# A nanobody against a Desulfobacteraceae nucleotidyltransferase domain

The surface covered by this nanobody combines a cluster of aspartates with exposed hydrophobic side chains, spread over helices and loops. It belongs to a polymerase beta nucleotidyltransferase domain-containing protein from Desulfobacteraceae. All structures and binding outcomes described here were computed, not measured.

Target sequence: MSSAKDNALNKARKLIKLLNLNGIEVSEAYLFGSVTRGTAHNNSDIDIAIVSKNFTGIPFYDVQTISKYRRSIDLKLEVHPFSMDDILVDAPLFFIQIRNEGIRII

Starting nanobody: EVQLQESGGGLVQAGGSLRLSCAASGSISRFSRIGWYRQAPGKQREVVAVITRLGLIVYVDSVKGRFTISRDNAKNTVYLQMNSLKPEDTAVYYCNVGRGSYGRYQEWGKGTLVTVSS

In silico complex, binder last:
């Protein structure tokens, strides 16, 4: 039986591959949340942070940009986009916590 | 600190066109996004169009195909071409520049009124 963590990693890697193939350059990616603390099961949401220079920094629009790729893999993927330009200027506490506590995929 | 000054607003009949300009007092190339927002009376301010430093462009659905955002970095100016105007487009239009996560660093213009008569 695969762990919820292994399942989440597989799906996250598929998403990252699709994004890169479709012109969304992923420079950093992290799993975080219940999957990383060992409290998740196969039906838990999969929290993934994605850093790209191709995000606008307006979360609603950046989430819309990736929604069809998310849907093609698993609707339980909860994607948190971060604009590379914005985090280089000012990395918010939420992102710093993800970087410290999460599992780096890229 | 960058100061922003909008111009080009006014009264226009439905179906008409206006071109808004936003002149910045300094370089706009350091901002991650530059755009136009609008606020109709009694409504919340909403995004109209944003262009990023790398040239990605976002429009609110209600203006797609009718409005075009552009910029001239050499003149530190951003433009909004508004065609096929509707009474629903009546609002004060604001220029905005931003950088940093969650809009932490932003500058706003004072706004220019656009009134579209039926």
């Amino acid at each position: 039986m695969s762990s919820a963590k292994d399942n989440a990693l597989n799906k996250a890697r598929k998403l990252i591959k699709l994004l890169n193939l479709n012109g969304i350059e992923v420079s950093e990616a992290y799993l975080f949340g219940s999957v990383t603390r060992g409290t998740a099961h196969n039906n838990s949401d999969i929290d993934i942070a994605i850093v790209s220079k191709n995000f606008t920094g307006i979360p609603f629009y950046d989430v819309q940009t990736i929604s069809k790729y998310r849907r093609s893999i698993d609707l339980k993927l909860e994607v948190h986009p971060f604009s590379m330009d914005d985090i280089l200027v000012d990395a918010p506490l939420f992102f710093i916590q993800i970087r410290n506590e999460g599992i780096r995929i890229i | 600190e960058v100061q922003l000054q909008e111009s080009g607003g006014g009264l226009v009949q439905a179906g008409g066109s206006l071109r808004l300009s936003c002149a910045a007092s300094g370089s706009i190339s350091r901002f991650s996004r530059i755009g136009w927002y609008r606020q109709a009376p009694g409504k919340q301010r909403e995004v109209v169009a944003v262009i990023t430093r790398l040239g990605l462009i976002v429009y609110v659905d209600s203006v797609k195909g009718r409005f075009t955002i552009s910029r001239d970095n050499a003149k530190n100016t951003v433009y909004l071409q508004m065609n096929s105007l509707k009474p629903e487009d009546t609002a004060v239009y604001y220029c905005n520049v931003g950088r940093g996560s969650y809009g932490r660093y932003q500058e706003w213009g004072k706004g220019t009124l656009v009134t579209v008569s039926s």

Residues are numbered sequentially along each chain, without an antibody scheme. At the start, CDR1 reached target Asp86 and the loop from Thr56 to Ile58. CDR2 lay along the target from Lys53 to Tyr61 and also met Asp85, while CDR3 covered target Val89, Asp90 and Pro92. Each variant was built on the current lead, meaning the best design up to that point, and compared with it.

## 1. Ser101→Gly

Ser101 in CDR3 hydrogen-bonded to the backbone of target Asp90 and rested against Pro92. Removing its side chain reduced predicted binding. The variant could not be placed reliably on the target, but glycine may have made the loop too flexible.

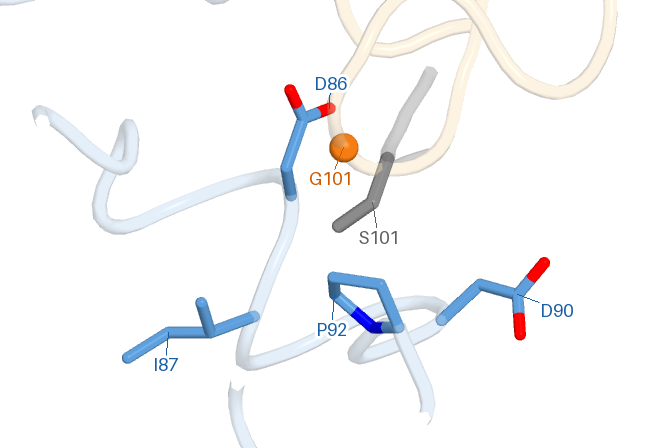
Ser101→Gly, with the old side chain in gray, the new residue in orange and target Asp86, Asp90 and Pro92 in blue. Dashes in these pictures mark polar contacts in a single prediction; the text goes by what most predictions agree on, which may be fewer bonds.

## 2. Ser101→Arg

The same serine, beside target Asp90 and Pro92, became a long, positively charged arginine. Predicted affinity fell sharply. No dependable pose emerged, though the result suggests that nearby acids could not compensate for extra bulk at this position.

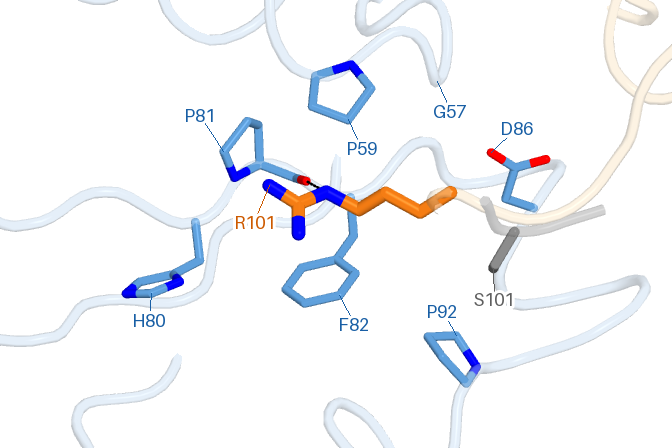
Ser101→Arg, with target residues including Pro59, Phe82, Asp86 and Pro92.

## 3. Tyr105→Asn

The ring of CDR3 Tyr105 lay against target Val89 and Asp90. With asparagine there, predicted binding improved, and the variant became the current lead.

Asn105 only grazed target Asp90, but other contacts shifted. Binder Tyr102 gained target Ile58 and Pro59, and binder Val58 reached target Thr56. Binder Leu54 left target Lys53, while Gly100 and Ser101 lost their hydrogen bonds to target Asp86 and Asp90, respectively. Removing the ring probably let CDR3 settle onto a more favorable hydrophobic patch.

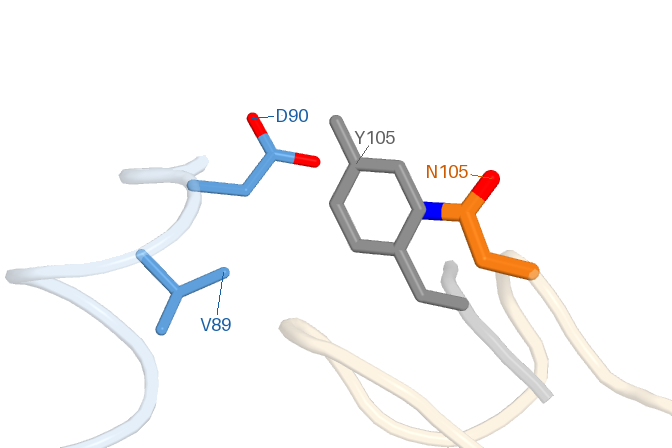
Tyr105→Asn beside target Val89 and Asp90.

## 4. Arg53→Ser + Leu56→Ala + Val58→Leu

In CDR2, Arg53 formed a salt bridge with target Asp85, Leu56 touched target Asn54 and Thr56, and Val58 touched target Thr56 and Tyr61. Predicted affinity rose, and all three mutations were carried forward.

Ser53 hydrogen-bonded to target Asp85 through both backbone and side chain. Ala56 kept target Asn54, and Leu58 kept target Tyr61. Binder Ser32 gained packing against target Asp85, Asp86 and Val89, although Arg33 lost target Ile58. Shorter side chains may have let the loop sit closer, but no single mutation can be credited.

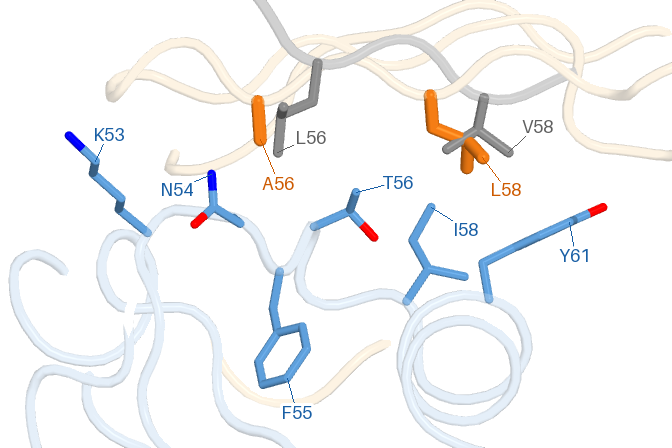
Leu56→Ala and Val58→Leu, with target Asn54, Thr56, Ile58 and Tyr61.

## 5. Val50→Gly + Ser101→Glu + Tyr102→Trp

Val50 in CDR2 contacted target Ile58. In CDR3, Tyr102 covered target Ile58 and Pro59, and Ser101 now just brushed target Pro92. Together the mutations greatly reduced predicted binding and left no trustworthy pose. Disturbed packing around target Ile58 and a new negative charge near the aspartates are both plausible causes.

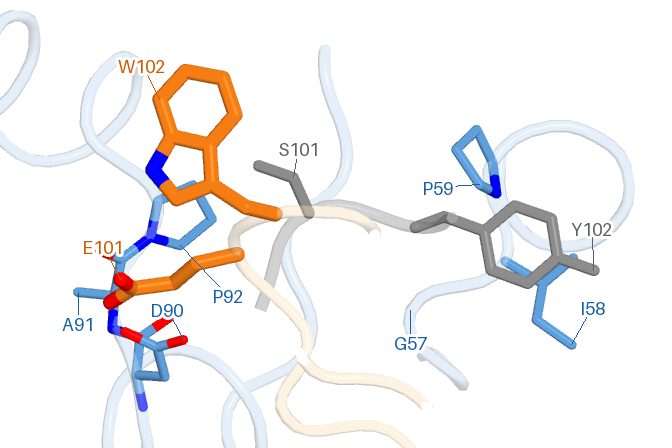
Tyr102→Trp and Ser101→Glu, laid onto the earlier design's pose, near target Ile58, Pro59, Asp90 and Pro92.

## 6. Ser32→Tyr + Leu54→Ser + Ala56→Lys

Ser32 in CDR1 sat against target Asp85, Asp86 and Val89, hydrogen-bonding to Asp86. In the current lead, CDR2 Leu54 lay on target Lys53, Met84 and Asp85, with a backbone hydrogen bond to Asp85, and Ala56 touched target Asn54. Predicted affinity fell steeply. Without a reliable pose, possible crowding at binder positions 32 and 56 could not be separated from the loss of leucine packing.

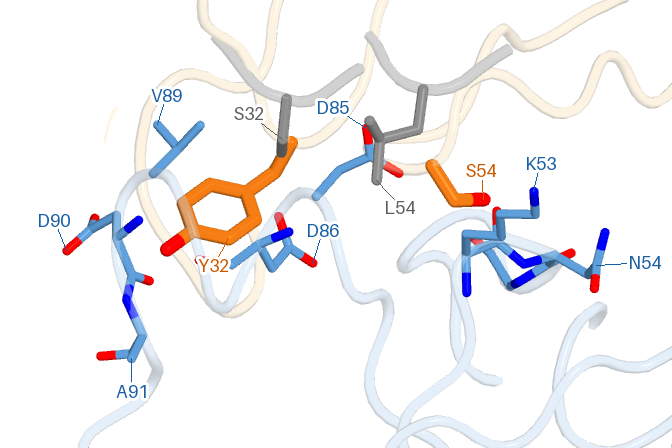
Ser32→Tyr and Leu54→Ser, superimposed on the earlier design's pose, with target Lys53, Asp85, Asp86 and Val89.

## 7. Phe31→Tyr + Leu58→Val + Gly103→Ser

Binder Leu58 leaned on target Tyr61, whereas Phe31 in CDR1 and Gly103 in CDR3 made no lasting target contact. Predicted binding was strongly reduced, and the placement became uncertain. Valine had served at position 58 in earlier leads, so altered loop shapes may have contributed, but the contacts do not settle the cause.

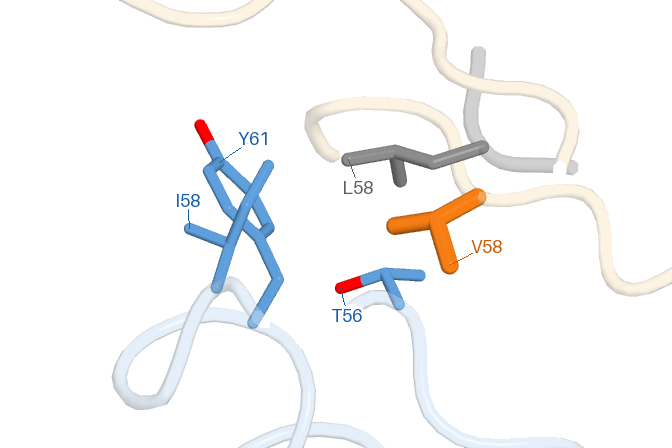
Leu58→Val near target Thr56, Ile58 and Tyr61.

## 8. Ser32→Arg

Ser32, hydrogen-bonded to target Asp86 and touching Asp85 and Val89, was mutated alone. The result was a large fall in predicted affinity.

Arg32 contacted target Val89 and formed salt bridges with Asp86 and Asp90. Meanwhile, binder Arg99 lost its packing against target Val89 and Asp90, along with its own salt bridge to Asp90. The two arginines seem to have competed for the same acidic spot.

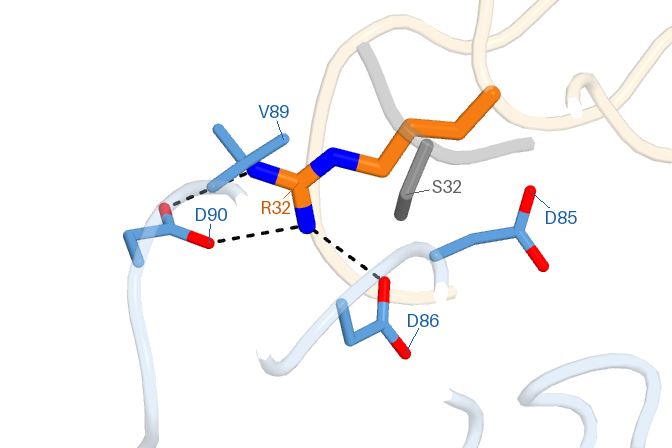
Ser32→Arg among target Asp85, Asp86, Val89 and Asp90.

## 9. Ser32→Lys + Arg33→Ser + Asn105→His

Ser32 and Arg33 both engaged target Asp86, by hydrogen bond and salt bridge respectively. Arg33 also bonded to the backbone of target Thr56 and touched Gly57, while Asn105 by now hydrogen-bonded to target Asp90. Predicted binding was much reduced, with no convincing pose. Serine could hardly span the sites that Arg33 linked, and Lys32 may also have competed with binder Arg99.

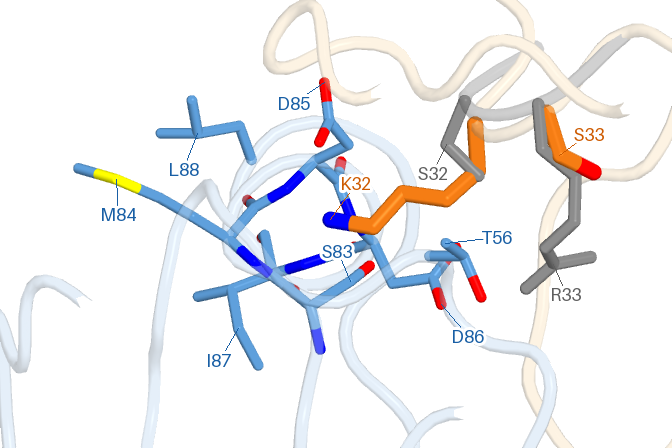
Ser32→Lys and Arg33→Ser, placed on the earlier design's pose, with target Thr56, Asp85 and Asp86.

## 10. Ser32→Arg + Ile34→Tyr + Arg99→Tyr

Ser32 still faced target Asp85, Asp86 and Val89, and its CDR1 neighbor Ile34 had no stable target contact. Arg99 in CDR3 lay across target Val89 and paired with Asp90. Predicted affinity rose, making this variant the current lead.

Arg32 now formed a salt bridge with target Asp85 and touched Val89. Tyr99 covered target Val89 and Asp90, while Tyr34 stayed off the interface. Binder Arg33 regained target Ile58 and Ala56 reached target Thr56, although Ser53 lost its side-chain hydrogen bond.

Since Arg32 alone had been harmful, its companions evidently mattered. Removing the charge at position 99 probably relieved the competition, though a structural contribution from Tyr34 cannot be excluded.

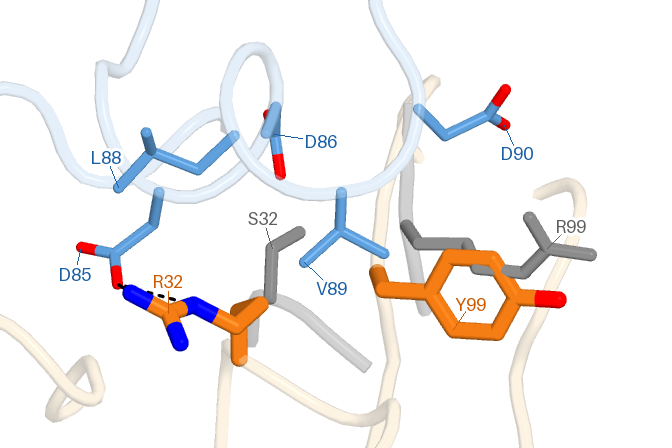
Ser32→Arg and Arg99→Tyr, with target Asp85, Asp86, Val89 and Asp90.

## 11. Ala56→His

Binder Ala56 nestled against target Asn54 and Thr56. Histidine reduced predicted binding severely, and no pose could be assigned with confidence. Leucine had fitted here earlier, so the ring's shape or polarity is a likelier cause than size alone.

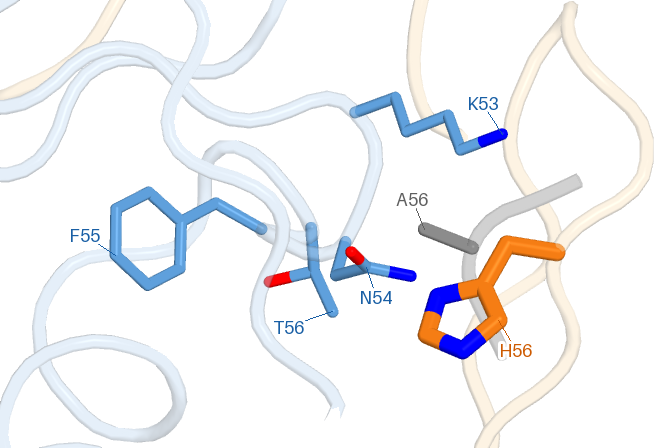
Ala56→His beside target Lys53, Asn54, Phe55 and Thr56.

## 12. Leu54→Ala

Binder Leu54 covered target Lys53, Met84 and Asp85, and its backbone bonded to Asp85. When it was trimmed, predicted affinity fell a long way.

Ala54 retained only target Lys53. Farther off, binder Arg33 lost target Thr56 and Ile58, and Gly100 lost the backbone hydrogen bond to target Asp86 that it had recovered in the current lead. The leucine apparently helped seat the neighboring loops as well as its own.

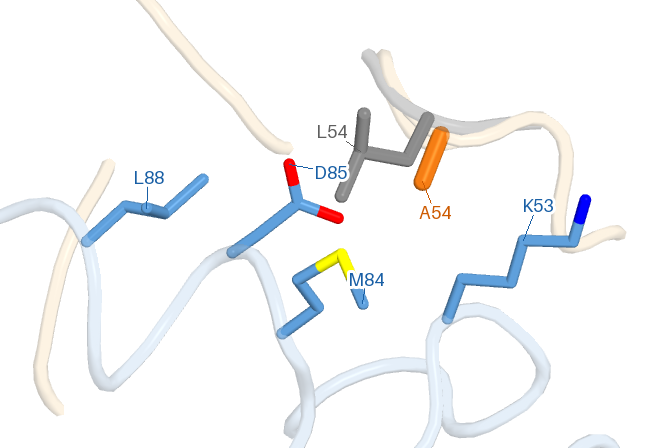
Leu54→Ala, with target Lys53, Met84, Asp85 and Leu88.

## 13. Thr52→Ser + Ser53→Pro + Leu54→Trp

These CDR2 residues all hydrogen-bonded to target Asp85. Thr52 also touched target Thr56, and Leu54 touched target Lys53 and Met84. Predicted binding was greatly reduced.

Trp54 kept the leucine's packing partners and added target Leu88, but Ser52 made only glancing contacts and Pro53 none that persisted. CDR3 gained contacts with target Asp86 and Phe82, while Arg32 lost packing against target Asp85 and Arg33 lost its bonds to target Thr56 and Asp86. Proline has no backbone NH to donate, which may have helped unseat the loop.

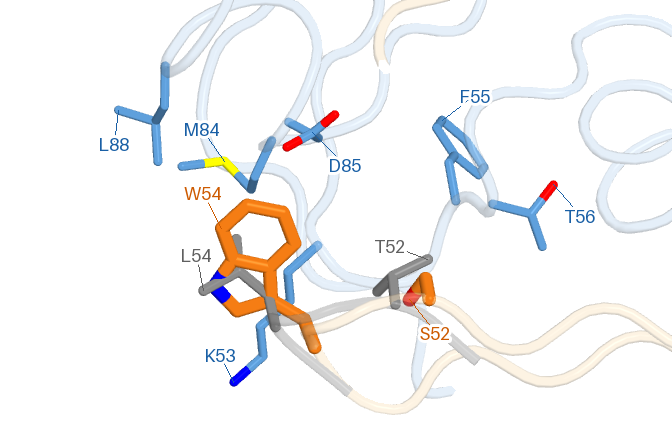
Leu54→Trp and Thr52→Ser, with target Lys53, Thr56, Met84, Asp85 and Leu88.

## 14. Arg32→Trp + Ser53→Gly + Tyr102→Phe

Arg32 paired with target Asp85 and touched Val89, the Ser53 backbone bonded to the same aspartate, and Tyr102 covered target Ile58 and Pro59. Predicted affinity fell.

Trp32 spread over target Thr56, Asp85, Asp86 and Val89, and Gly53 kept the backbone bond, but Phe102 only skimmed target Pro59. Binder Arg33 lost its salt bridge, Val50 lost target Ile58, and Ala56 lost target Thr56. The tryptophan's broader contact probably could not repay the charge pairing and packing given up.

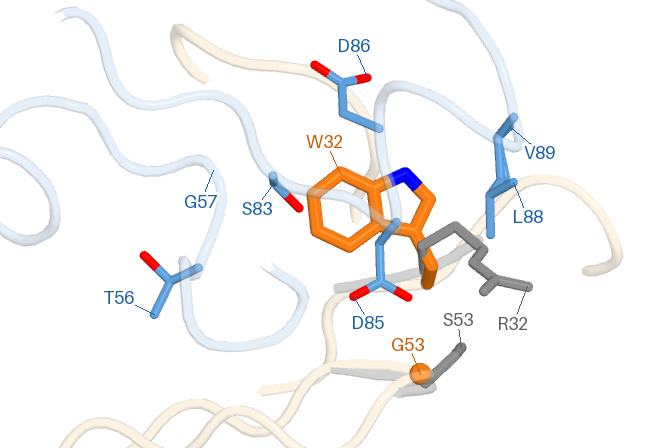
Arg32→Trp and Ser53→Gly near target Thr56, Asp85, Asp86 and Val89.

## 15. Thr52→Ile + Gly100→Asp + Tyr102→Asp

Thr52 touched target Thr56 and bonded to Asp85, the Gly100 backbone bonded to target Asp86, and Tyr102 rested on target Ile58 and Pro59. This combination sharply reduced predicted binding and gave no credible pose. The new carboxylates were probably repelled by the acidic surface, and losing the threonine hydroxyl and aromatic ring may have added to the cost.

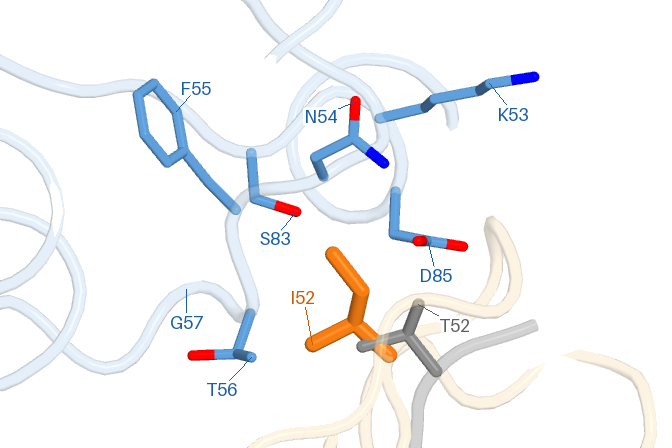
Thr52→Ile, overlaid on the earlier design's pose, with target Lys53, Thr56 and Asp85.

## 16. Ser53→Gly

In the current lead, Ser53 held target Asp85 only through its backbone. Predicted binding was essentially unchanged by glycine, and serine was retained. Gly53 made the same hydrogen bond, suggesting that the side chain mattered little and that the loss in variant 14 came mainly from the other mutations.

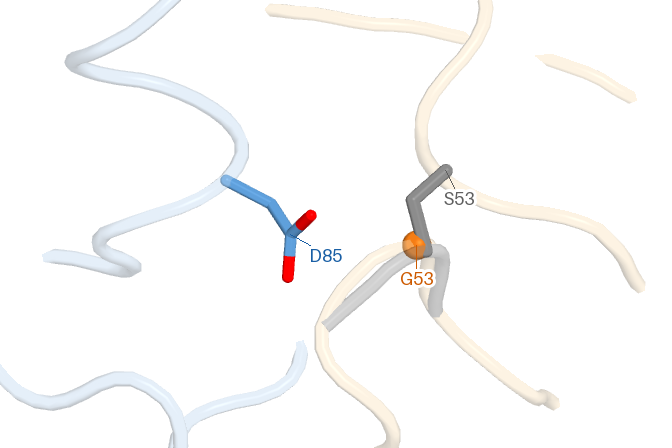
Ser53→Gly beside target Asp85.

## 17. Arg30→Tyr + Ile57→Thr + Tyr102→His

Arg30 in CDR1 lightly touched target Val89, Ile57 in CDR2 grazed target Thr56, and Tyr102 lay on target Ile58 and Pro59. Predicted affinity fell heavily. Tyr30 made no consistent contact, Thr57 remained marginal, and His102 hydrogen-bonded to target Asp90 instead of covering the hydrophobic patch. Leaving that patch is a likely cause, although the mutation was not tested alone.

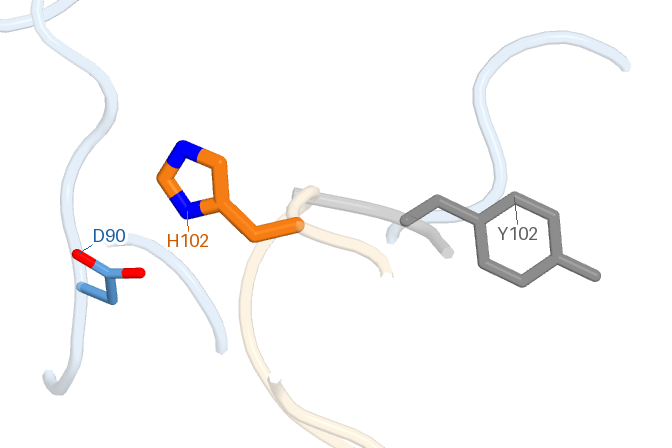
Tyr102→His near target Asp90, with the old binder laid onto the new pose.

## The final design and what the target favors

Variant 10 was the best overall, with a confidently modelled interface and predicted binding greatly improved over the start. It carried Ser32→Arg + Ile34→Tyr + Arg53→Ser + Leu56→Ala + Val58→Leu + Arg99→Tyr + Tyr105→Asn.

Final nanobody: EVQLQESGGGLVQAGGSLRLSCAASGSISRFRRYGWYRQAPGKQREVVAVITSLGAILYVDSVKGRFTISRDNAKNTVYLQMNSLKPEDTAVYYCNVGYGSYGRNQEWGKGTLVTVSS

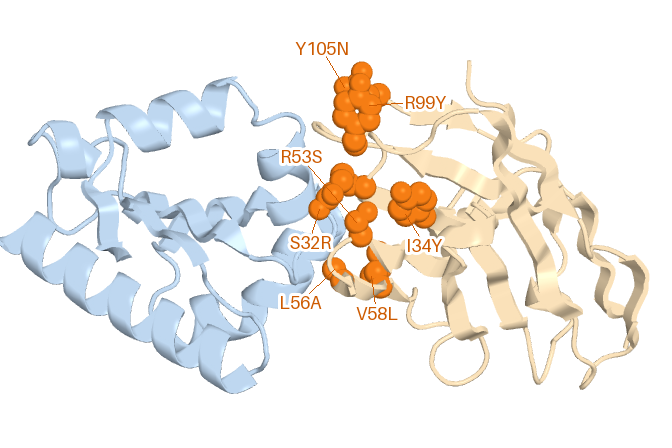
The final complex, with the target in pale blue, the binder in pale orange and side chains that differ from the start as orange spheres.

The predictions favor a binder that surrounds target Asp85 and Asp86 with positive charges and hydrogen-bond donors. Binder Arg32, the Thr52 hydroxyl and the backbone at positions 53 and 54 served the first aspartate, while Arg33 and the Gly100 backbone served the second. Charge needed careful placement, since Arg32 was favored only alongside Tyr34 and a neutral Tyr99 over target Val89 and Asp90.

Around that polar center, the predictions favor nonpolar packing: binder Leu54 against target Lys53 and Met84, Tyr102 over target Ile58 and Pro59, Val50 on target Ile58, and Leu58 with framework Val47 against target Tyr61. Elsewhere on the binder, they support serine or glycine at 53, alanine at 56, serine at 101 and asparagine at 105.

They argue against arginines at both 32 and 99, trimming Leu54, histidine at 56, and glycine or arginine at 101. More tentatively, because these came only in combinations, they also disfavor acidic residues at 100 to 102, proline at 53, and replacing Arg33 or Tyr102.